The target was the DNA polymerase III delta N-terminal domain-containing protein from the Parcubacteria group.

Target sequence: MLSVFLGTDTKKALVAVNAAAQKLKVAVVRASDASSVEDVRAALAGGGMFSEKRVVVLDRISDNRETWQIVIDALPLLAKQTDMYFMYEEKADAATKKLLQKYADTVEIFDAPKSAKPRPTVFALVDYMRVGDKKKLWVGYQQELAIGNAPEAIHGTLFWGVKQALLAARSVQDVQRSRRLLAELAELPHVSRRKGEELEYALERFILSEV

Starting minibinder sequence: MSVRRFIRHLIEEAEERGDEERADLLEAIARVLKRAEDRGVISPGTVEVIEDAIEDMPELRELFREFVRKR

This is the structural model for those sequences.
Amino acid sequence: MLSVFLGTDTKKALVAVNAAAQKLKVAVVRASDASSVEDVRAALAGGGMFSEKRVVVLDRISDNRETWQIVIDALPLLAKQTDMYFMYEEKADAATKKLLQKYADTVEIFDAPKSAKPRPTVFALVDYMRVGDKKKLWVGYQQELAIGNAPEAIHGTLFWGVKQALLAARSVQDVQRSRRLLAELAELPHVSRRKGEELEYALERFILSEV
Amino acid sequence: MSVRRFIRHLIEEAEERGDEERADLLEAIARVLKRAEDRGVISPGTVEVIEDAIEDMPELRELFREFVRKR
């Protein structure tokens, strides 16, 4: 039996997967893109008639092309097994979605909201930058990228945030810091183009070196 | 054991005890390491942040140092 969870909201999707797996009250076998071919094949082989009942969680295997192909080839068998297989993937192309819909008992979608307005979590990055919390800023940046927020949108939010900090600055040190960060952010898209570097990596470098 | 497989294990442990901040950190590290594997390079600044962030995780630190050495 196969249940598929798709979408860019990884946190919500994995909460749902883990809750569904725990509800079955059996041993949980986990495989991911970091699992070996041997481990993935063992997970897909089912429990056999000599094994205790189990549930298998296949977590973002598609990030590993070799083991993903093994999973894809096994879909008809997974659909027929009595053990429950939970699959989570962030993305799937149309051909893959069609295969998953063919063999899965359920397919649930967990996409991040697609809104023209910035999310509250992206504004938290401004606060982290303002206080100089490089680690929280870096983590938050990676989270925004993971749910599909464009580097250009994140850059715009940080640029706006530094402008607000400059307007609110009361000390010479805060003014000088805000002006430096503003100049760095203003140059970043141009530097990225001149170096042939994607803005995603240029913005990460800014976070790590200037904040 | 690979550094990314070990990180997945640590994420599971953090989630089981409700440590959302640690789970978020480890997930961000996992994504960055996947990108570094794909590109064959990891910047010195990124290495520094990760080393600082995992200072209290000795097994992960050892695996990460090996990961960096190969890049």
């Amino acid at each position: 039996m196969l249940s598929v969870f798709l979408g860019t909201d990884t946190k919500k999707a994995l909460v749902a997967v883990n809750a569904a797996a725990q509800k079955l009250k059996v041993a949980v076998v986990r495989a991911s893109d970091a699992s070996s071919v041997e481990d993935v094949r063992a997970a897909l082989a089912g429990g056999g008639m000599f094994s205790e009942k189990r549930v298998v969680v296949l977590d973002r295997i598609s990030d590993n092309r070799e083991t993903w192909q093994i999973v894809i080839d096994a879909l008809p068998l997974l659909a027929k097994q009595t053990d429950m297989y939970f699959m989570y993937e962030e993305k799937a192309d149309a051909a893959t979605k069609k295969l998953l819909q063919k063999y899965a008992d359920t397919v649930e979608i967990f996409d991040a909201p697609k809104s023209a307005k910035p999310r509250p979590t992206v504004f938290a990055l401004v606060d982290y930058m303002r206080v100089g919390d490089k680690k929280k800023l870096w983590v938050g940046y990676q989270q925004e990228l993971a749910i599909g927020n464009a580097p250009e949108a994140i850059h715009g939010t940080l640029f706006w945030g530094v402008k607000q900090a400059l307007l609110a600055a009361r000390s010479v040190q805060d003014v000088q810091r805000s002006r430096r960060l503003l100049a760095e952010l203003a140059e970043l898209p141009h530097v990225s183009r001149r170096k042939g570097e994607e803005l995603e990596y240029a913005l990460e470098r800014f976070i790590l070196s200037e904040v | 054991m690979s550094v990314r497989r070990f990180i997945r294990h640590l994420i599971e442990e953090a989630e089981e005890r409700g440590d959302e901040e640690r789970a978020d950190l480890l997930e961000a590290i996992a994504r960055v390491l996947k990108r570094a594997e794909d590109r064959g390079v990891i910047s010195p600044g990124t290495v520094e942040v990760i080393e600082d962030a995992i200072e209290d995780m000795p097994e992960l630190r050892e695996l990460f140092r090996e990961f960096v050495r190969k890049r």

All structures, and all judgments of whether a mutation strengthened, weakened or preserved binding, were computed rather than measured.

## Round 1: L25I+A28G

For this binder, L25I+A28G was predicted to hinder binding severely. In helix 2, Ala28 had rested against the target's Trp138 and Gln142, while Leu25 had only grazed target Val139. The variant could not be placed reliably on the target. Glycine removes a packing methyl group and tends to destabilize helices, and the branched isoleucine suits them less well than leucine, so either mutation could have contributed. The starting design remained the current lead.

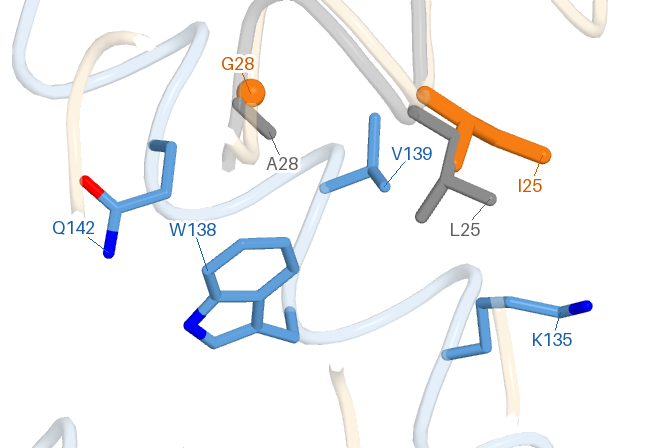
L25I+A28G near target Trp138, Val139 and Gln142, with old side chains in gray, new ones in orange and target residues in blue. The close-ups each come from a single predicted structure, whose polar contacts are dashed; the discussion ignores those that don't recur across predictions.

## Round 2: R31H+V32L

Compared with the current lead, R31H+V32L produced far looser predicted binding. Arg31, on helix 2, had made a hydrogen bond to target Thr10, a salt bridge to Glu90 and a packing contact with Ala146, despite lying near the target's positive Arg60. Its neighbor Val32 had fitted against target Trp138 and Gln142. No dependable pose emerged. Histidine may have been too short or leucine too bulky, but their effects could not be separated, and both were dropped.

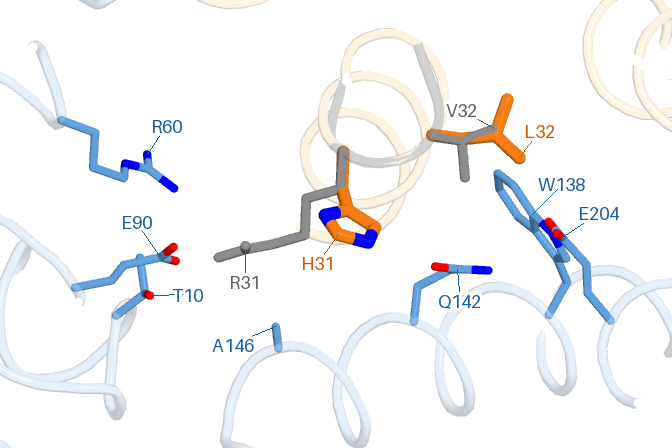
R31H+V32L laid onto the earlier pose, with target Thr10, Arg60, Glu90, Trp138, Gln142 and Ala146.

## Round 3: L25K

In silico, the L25K variant's affinity declined relative to the current lead. Leu25 had made only a glancing contact with target Val139, yet with lysine there the binder's placement became uncertain. So small a contact did not readily explain the loss, although a charge may have been unwelcome beside the nonpolar valine. Leucine was kept.

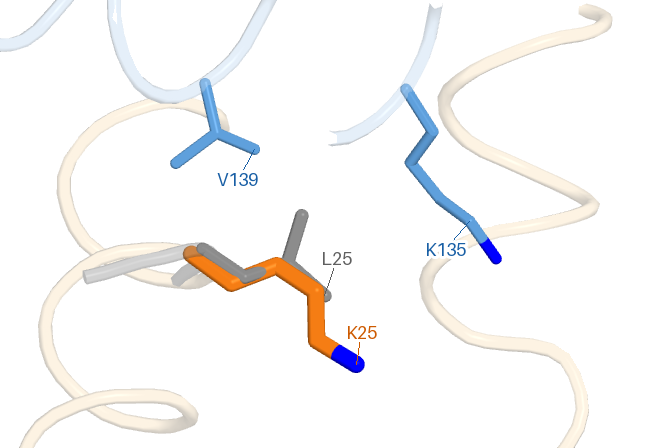
L25K beside target Lys135 and Val139.

## Round 4: D38R+T46L

With D38R+T46L, predicted affinity improved over the current lead. In helix 3, Thr46 had merely brushed target Glu204 and Leu208, whereas Leu46 packed against Trp138 and Leu208. Position 38, in helix 2, made no lasting target contact as either residue. Elsewhere, binder Lys34 gained a salt bridge to target Asp63, and binder Arg31 left the target's Thr10, Arg60 and Glu90 and settled against Leu145. Hydrophobic packing by leucine was the likelier source of the gain, though neither mutation was tested alone. Both were carried forward.

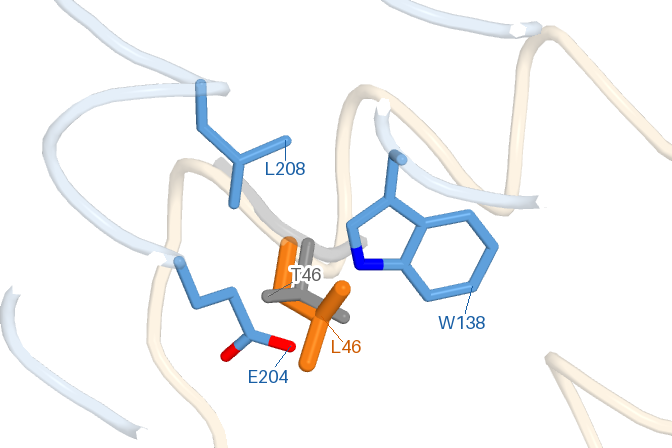
T46L with target Trp138, Glu204 and Leu208.

## Round 5: R5V+R31Q

R5V+R31Q was expected to hinder binding greatly. Arg5, in helix 1, had lain against target Ala34 and paired with Asp39. Binder Arg31 had hydrogen-bonded to target Gln142 while stretching over Leu145 and Ala146. Replacing both long, positive side chains left the complex without a convincing arrangement. The loss could not be assigned to either position, and the pair was discarded.

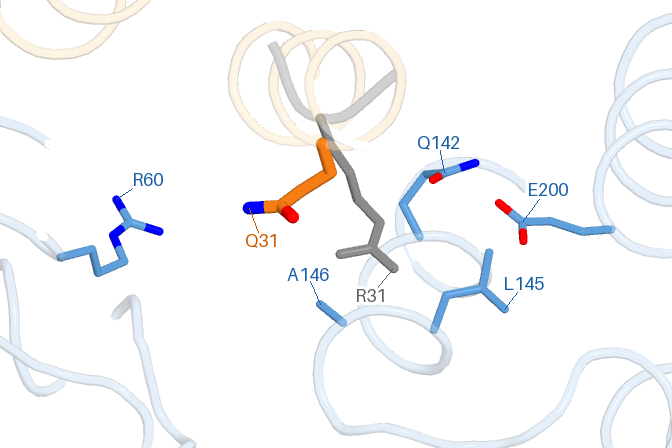
R31Q among target Gln142, Leu145 and Ala146.

## Round 6: R31E

R31E alone produced much looser modelled binding than the current lead. No trustworthy pose remained to show what replaced the arginine's contacts with target Gln142, Leu145 and Ala146. Glutamate is shorter and opposite in charge, so reach, charge or both probably mattered. This also suggested that losing Arg31 had contributed in rounds 2 and 5. The arginine stayed.

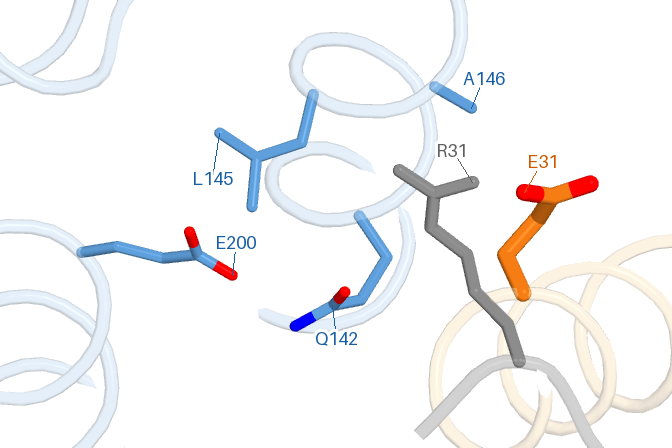
R31E with target Gln142, Leu145, Ala146 and Glu200.

## Round 7: G45E

The G45E variant's computed affinity improved greatly over the current lead. Gly45, in helix 3, had scarcely reached target Leu208, and glutamate supplied a side chain that packed against it. No new salt bridge appeared, and the added contact seemed modest for so large a gain. Replacing a flexible glycine may also have steadied the helix carrying Leu46. G45E joined the current lead.

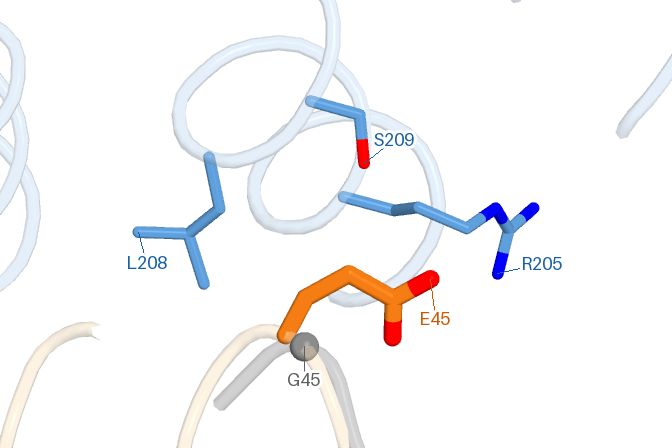
G45E beside target Arg205, Leu208 and Ser209.

## Round 8: V49F

With V49F, predicted affinity rose above that of the current lead. Val49, a turn along helix 3 from Leu46, had packed only against target Leu208. Phenylalanine kept that contact and extended to the target's Lys134, Lys135 and Trp138. Its broad ring probably suited this surface, since lysine stems, like tryptophan and leucine, offer nonpolar packing. Binder Arg35 also gained a salt bridge to target Glu200, and binder Leu46 came to rest on target Glu204. V49F was carried forward.

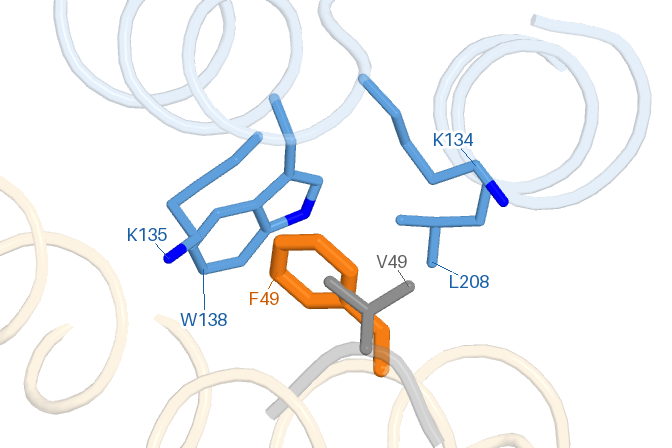
V49F among target Lys134, Lys135, Trp138 and Leu208.

## Round 9: R4Y

For this binder, R4Y was predicted to be roughly binding-neutral. Arg4, in helix 1, had formed a salt bridge with target Asp33 and leaned on Ala34, whereas tyrosine only skimmed Ala34. New contacts elsewhere may have compensated: binder Arg31 hydrogen-bonded to target Gln142, and binder Lys34 and Arg39 paired with target Asp33 and Glu198, respectively. The mutation was not adopted.

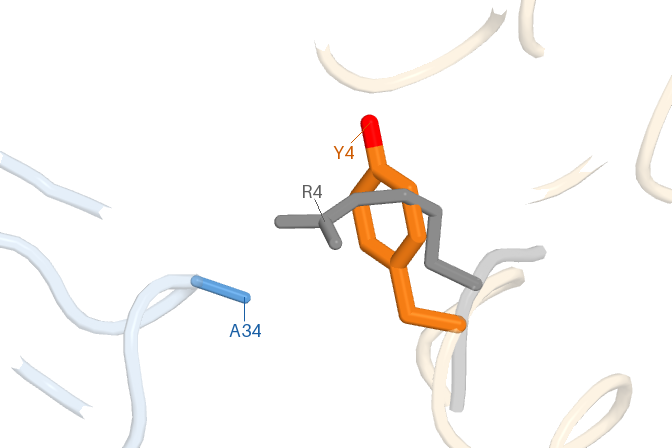
R4Y near target Ala34, with the old binder laid onto the new pose.

## Round 10: R8E+R39Q

Compared with the current lead, R8E+R39Q produced about equivalent predicted binding. Arg8, in helix 1, had paired with target Asp59 while sitting near the like-charged Arg60. Glutamate paired with Arg60 instead. On helix 2, Gln39 hydrogen-bonded to target Tyr201, where arginine had packed. Binder Arg5 gained a salt bridge to target Asp33 but also came up against the positive Arg60. These exchanges apparently balanced, and the current lead was unchanged.

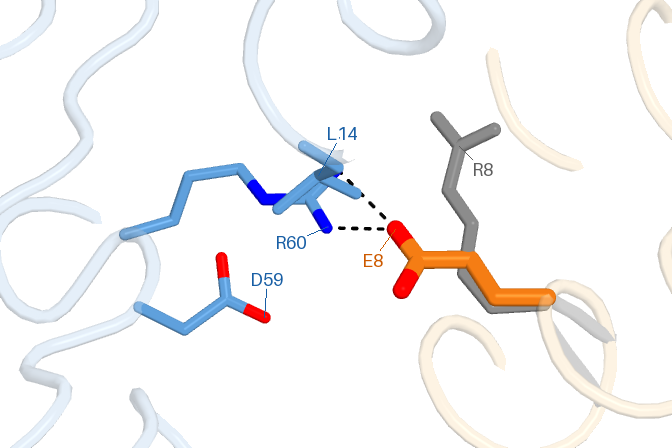
R8E near target Leu14, Asp59 and Arg60, with the old binder laid onto the new pose.

## Round 11: K34I

In silico, the K34I variant's affinity was on par with the current lead. Lys34, in helix 2, had both packed against target Asp63 and formed a salt bridge with it. Isoleucine made no persistent target contact, the binder shifted, and its Arg8 no longer lay close to target Arg60. Either the salt bridge contributed little, or relief of that repulsion offset its loss. Lysine was retained.

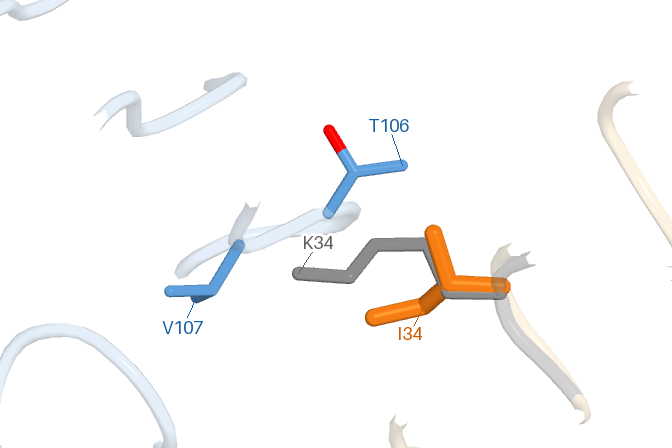
K34I with target Thr106 and Val107, the old binder laid onto the new pose.

## Round 12: E12M+R39I

With E12M+R39I, the current lead's predicted affinity was essentially retained. In helix 1, methionine preserved the packing of Glu12 against target Arg30 but lost the salt bridge. In helix 2, isoleucine hardly reached target Tyr201, on which Arg39 had rested. Neither lost interaction therefore appeared essential. Neither mutation was kept.

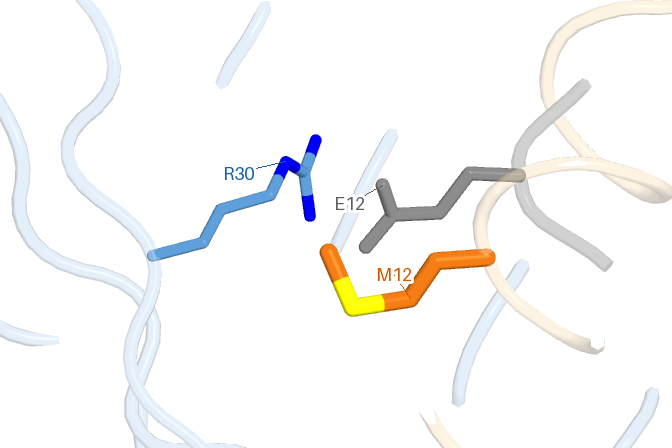
E12M beside target Arg30.

## Round 13: S2E+R5Q

S2E+R5Q was modelled as approximately binding-neutral. Ser2, in the binder's opening loop, had lightly touched target Ala34, and glutamate found no stable partner. Gln5 gave up the arginine's salt bridge to target Asp39 and packed against Ala34, as did binder Met1. This end of the binder seemed tolerant of changes in charge, and the current lead stood.

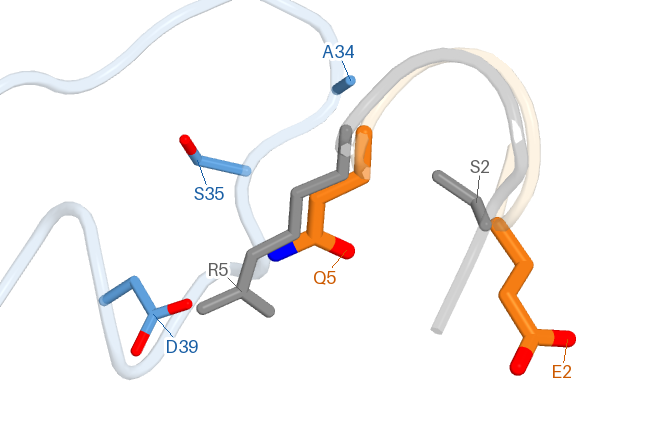
S2E+R5Q with target Ala34, Ser35 and Asp39.

## Round 14: K34R+E45M

K34R+E45M produced computed binding comparable to the current lead's. Arg34 maintained the lysine's packing and salt bridge with target Asp63 but approached the positive Arg60, while binder Arg39 gained a salt bridge to target Glu198. Like Glu45, Met45 lay against target Arg205 and Leu208, and it also reached Ser209. This suggested that position 45 needed a helix-compatible packing side chain more than a negative charge. The pair was not carried forward.

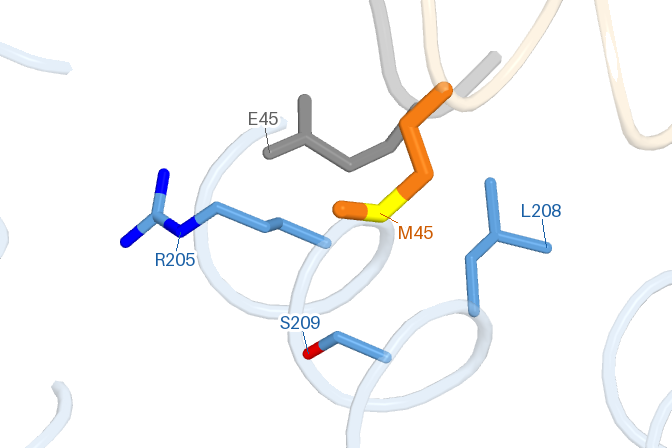
E45M with target Arg205, Leu208 and Ser209.

## Round 15: K34R

In silico, the K34R variant's affinity roughly matched that of the current lead. Arginine again reproduced the lysine's contacts with target Asp63. Binder Arg31 added a hydrogen bond to target Gln142, and binder Arg39 a salt bridge to target Glu198, without evident benefit. This made it unlikely that K34R had masked a large effect of E45M in round 14. Lys34 stayed.

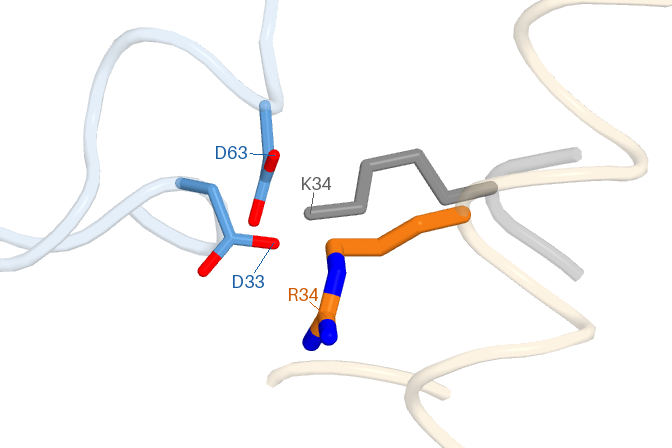
K34R near target Asp33 and Asp63.

## Round 16: R35Q+L46D

With R35Q+L46D, predicted affinity diminished versus the current lead. Arg35, on helix 2, had formed salt bridges to target Glu200 and Glu204 and lain along Tyr201, but glutamine kept only a faint contact with the tyrosine. Asp46 lost the leucine's packing against target Trp138, Glu204 and Leu208 and placed a negative charge near Glu204. Both changes plausibly hurt on this partly acidic, partly hydrophobic surface, in unknown proportions. Both were rejected.

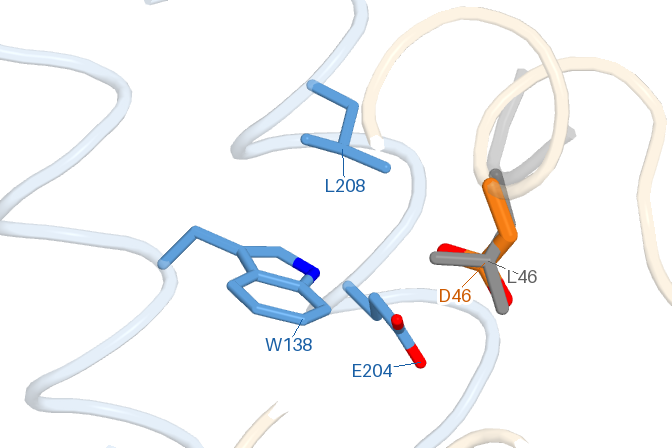
L46D with target Trp138, Glu204 and Leu208.

## Round 17: R5Q

On its own, R5Q was predicted to leave binding about the same. As in round 13, packing against target Ala34 replaced the salt bridge to Asp39. The charge of Arg5 thus seemed dispensable, which pointed toward R31Q as the main liability in round 5, although valine at position 5 was never tested alone. The current lead was kept.

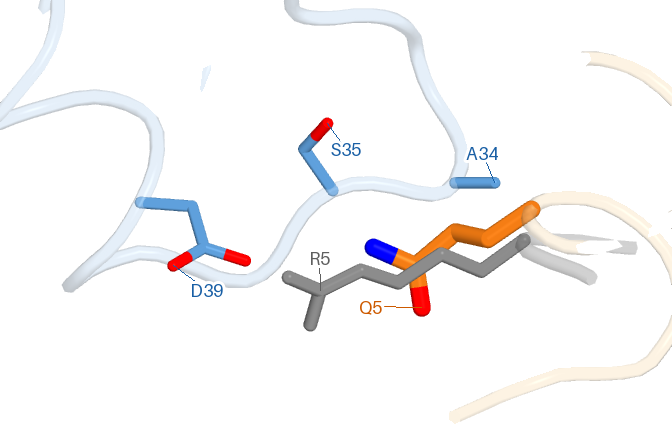
R5Q beside target Ala34, Ser35 and Asp39.

## Round 18: D24Q+V32N

Compared with the current lead, D24Q+V32N produced looser predicted binding. On helix 2, Gln24 lost the aspartate's salt bridge to target Lys11 and only grazed Val139 and Gln143. Asn32 still lay against target Trp138 but hydrogen-bonded to Gln142, where valine had packed. Binder Leu46 also lost its contact with target Glu204. The missing charge pair, a polar amide beside the tryptophan, or both could have been responsible. Neither mutation was adopted.

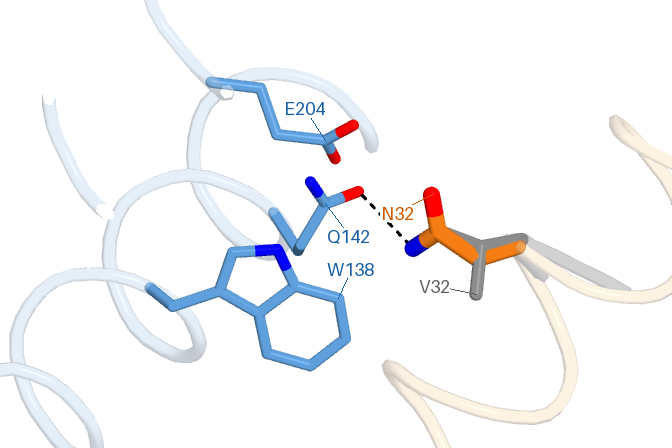
V32N with target Trp138, Gln142 and Glu204.

## The resulting design

The best design was the one reached in round 8, carrying D38R+G45E+T46L+V49F. It was predicted to bind far better than the starting design, and its interface was modelled with confidence.

Final sequence: MSVRRFIRHLIEEAEERGDEERADLLEAIARVLKRAERRGVISPELVEFIEDAIEDMPELRELFREFVRKR

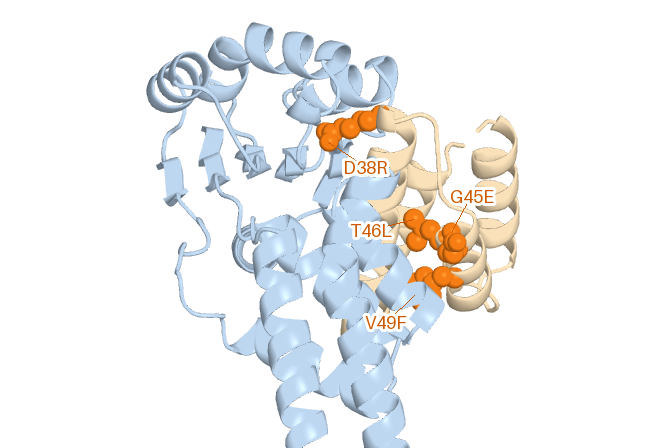
The whole final complex, with the target in pale blue, the binder in pale orange and side chains that differ from the start as orange spheres.

The predictions favored a binder whose helix 3 covered the target's Trp138 and Leu208. That meant a packing side chain such as glutamate or methionine rather than glycine at position 45, a large aromatic ring at 49 and, judging from paired mutations, a hydrophobic leucine at 46.

On helix 2, they most clearly favored keeping Arg31, along with leucine over lysine at 25. Paired mutations gave less direct support for the small nonpolar Ala28 and Val32 against target Trp138 and Gln142, a positive Arg35 facing target Glu200 and Glu204, and a negative Asp24 facing target Lys11. Binder positions 2, 4, 5, 8, 12, 34 and 39 tolerated the substitutions tried, and rearranging their salt bridges brought no predicted gain.

The changes to avoid were an acid at 31 and a lysine at 25 and, more tentatively, glycine at 28, a bulkier or polar residue at 32, and a negative charge at 46 beside the target's Glu204.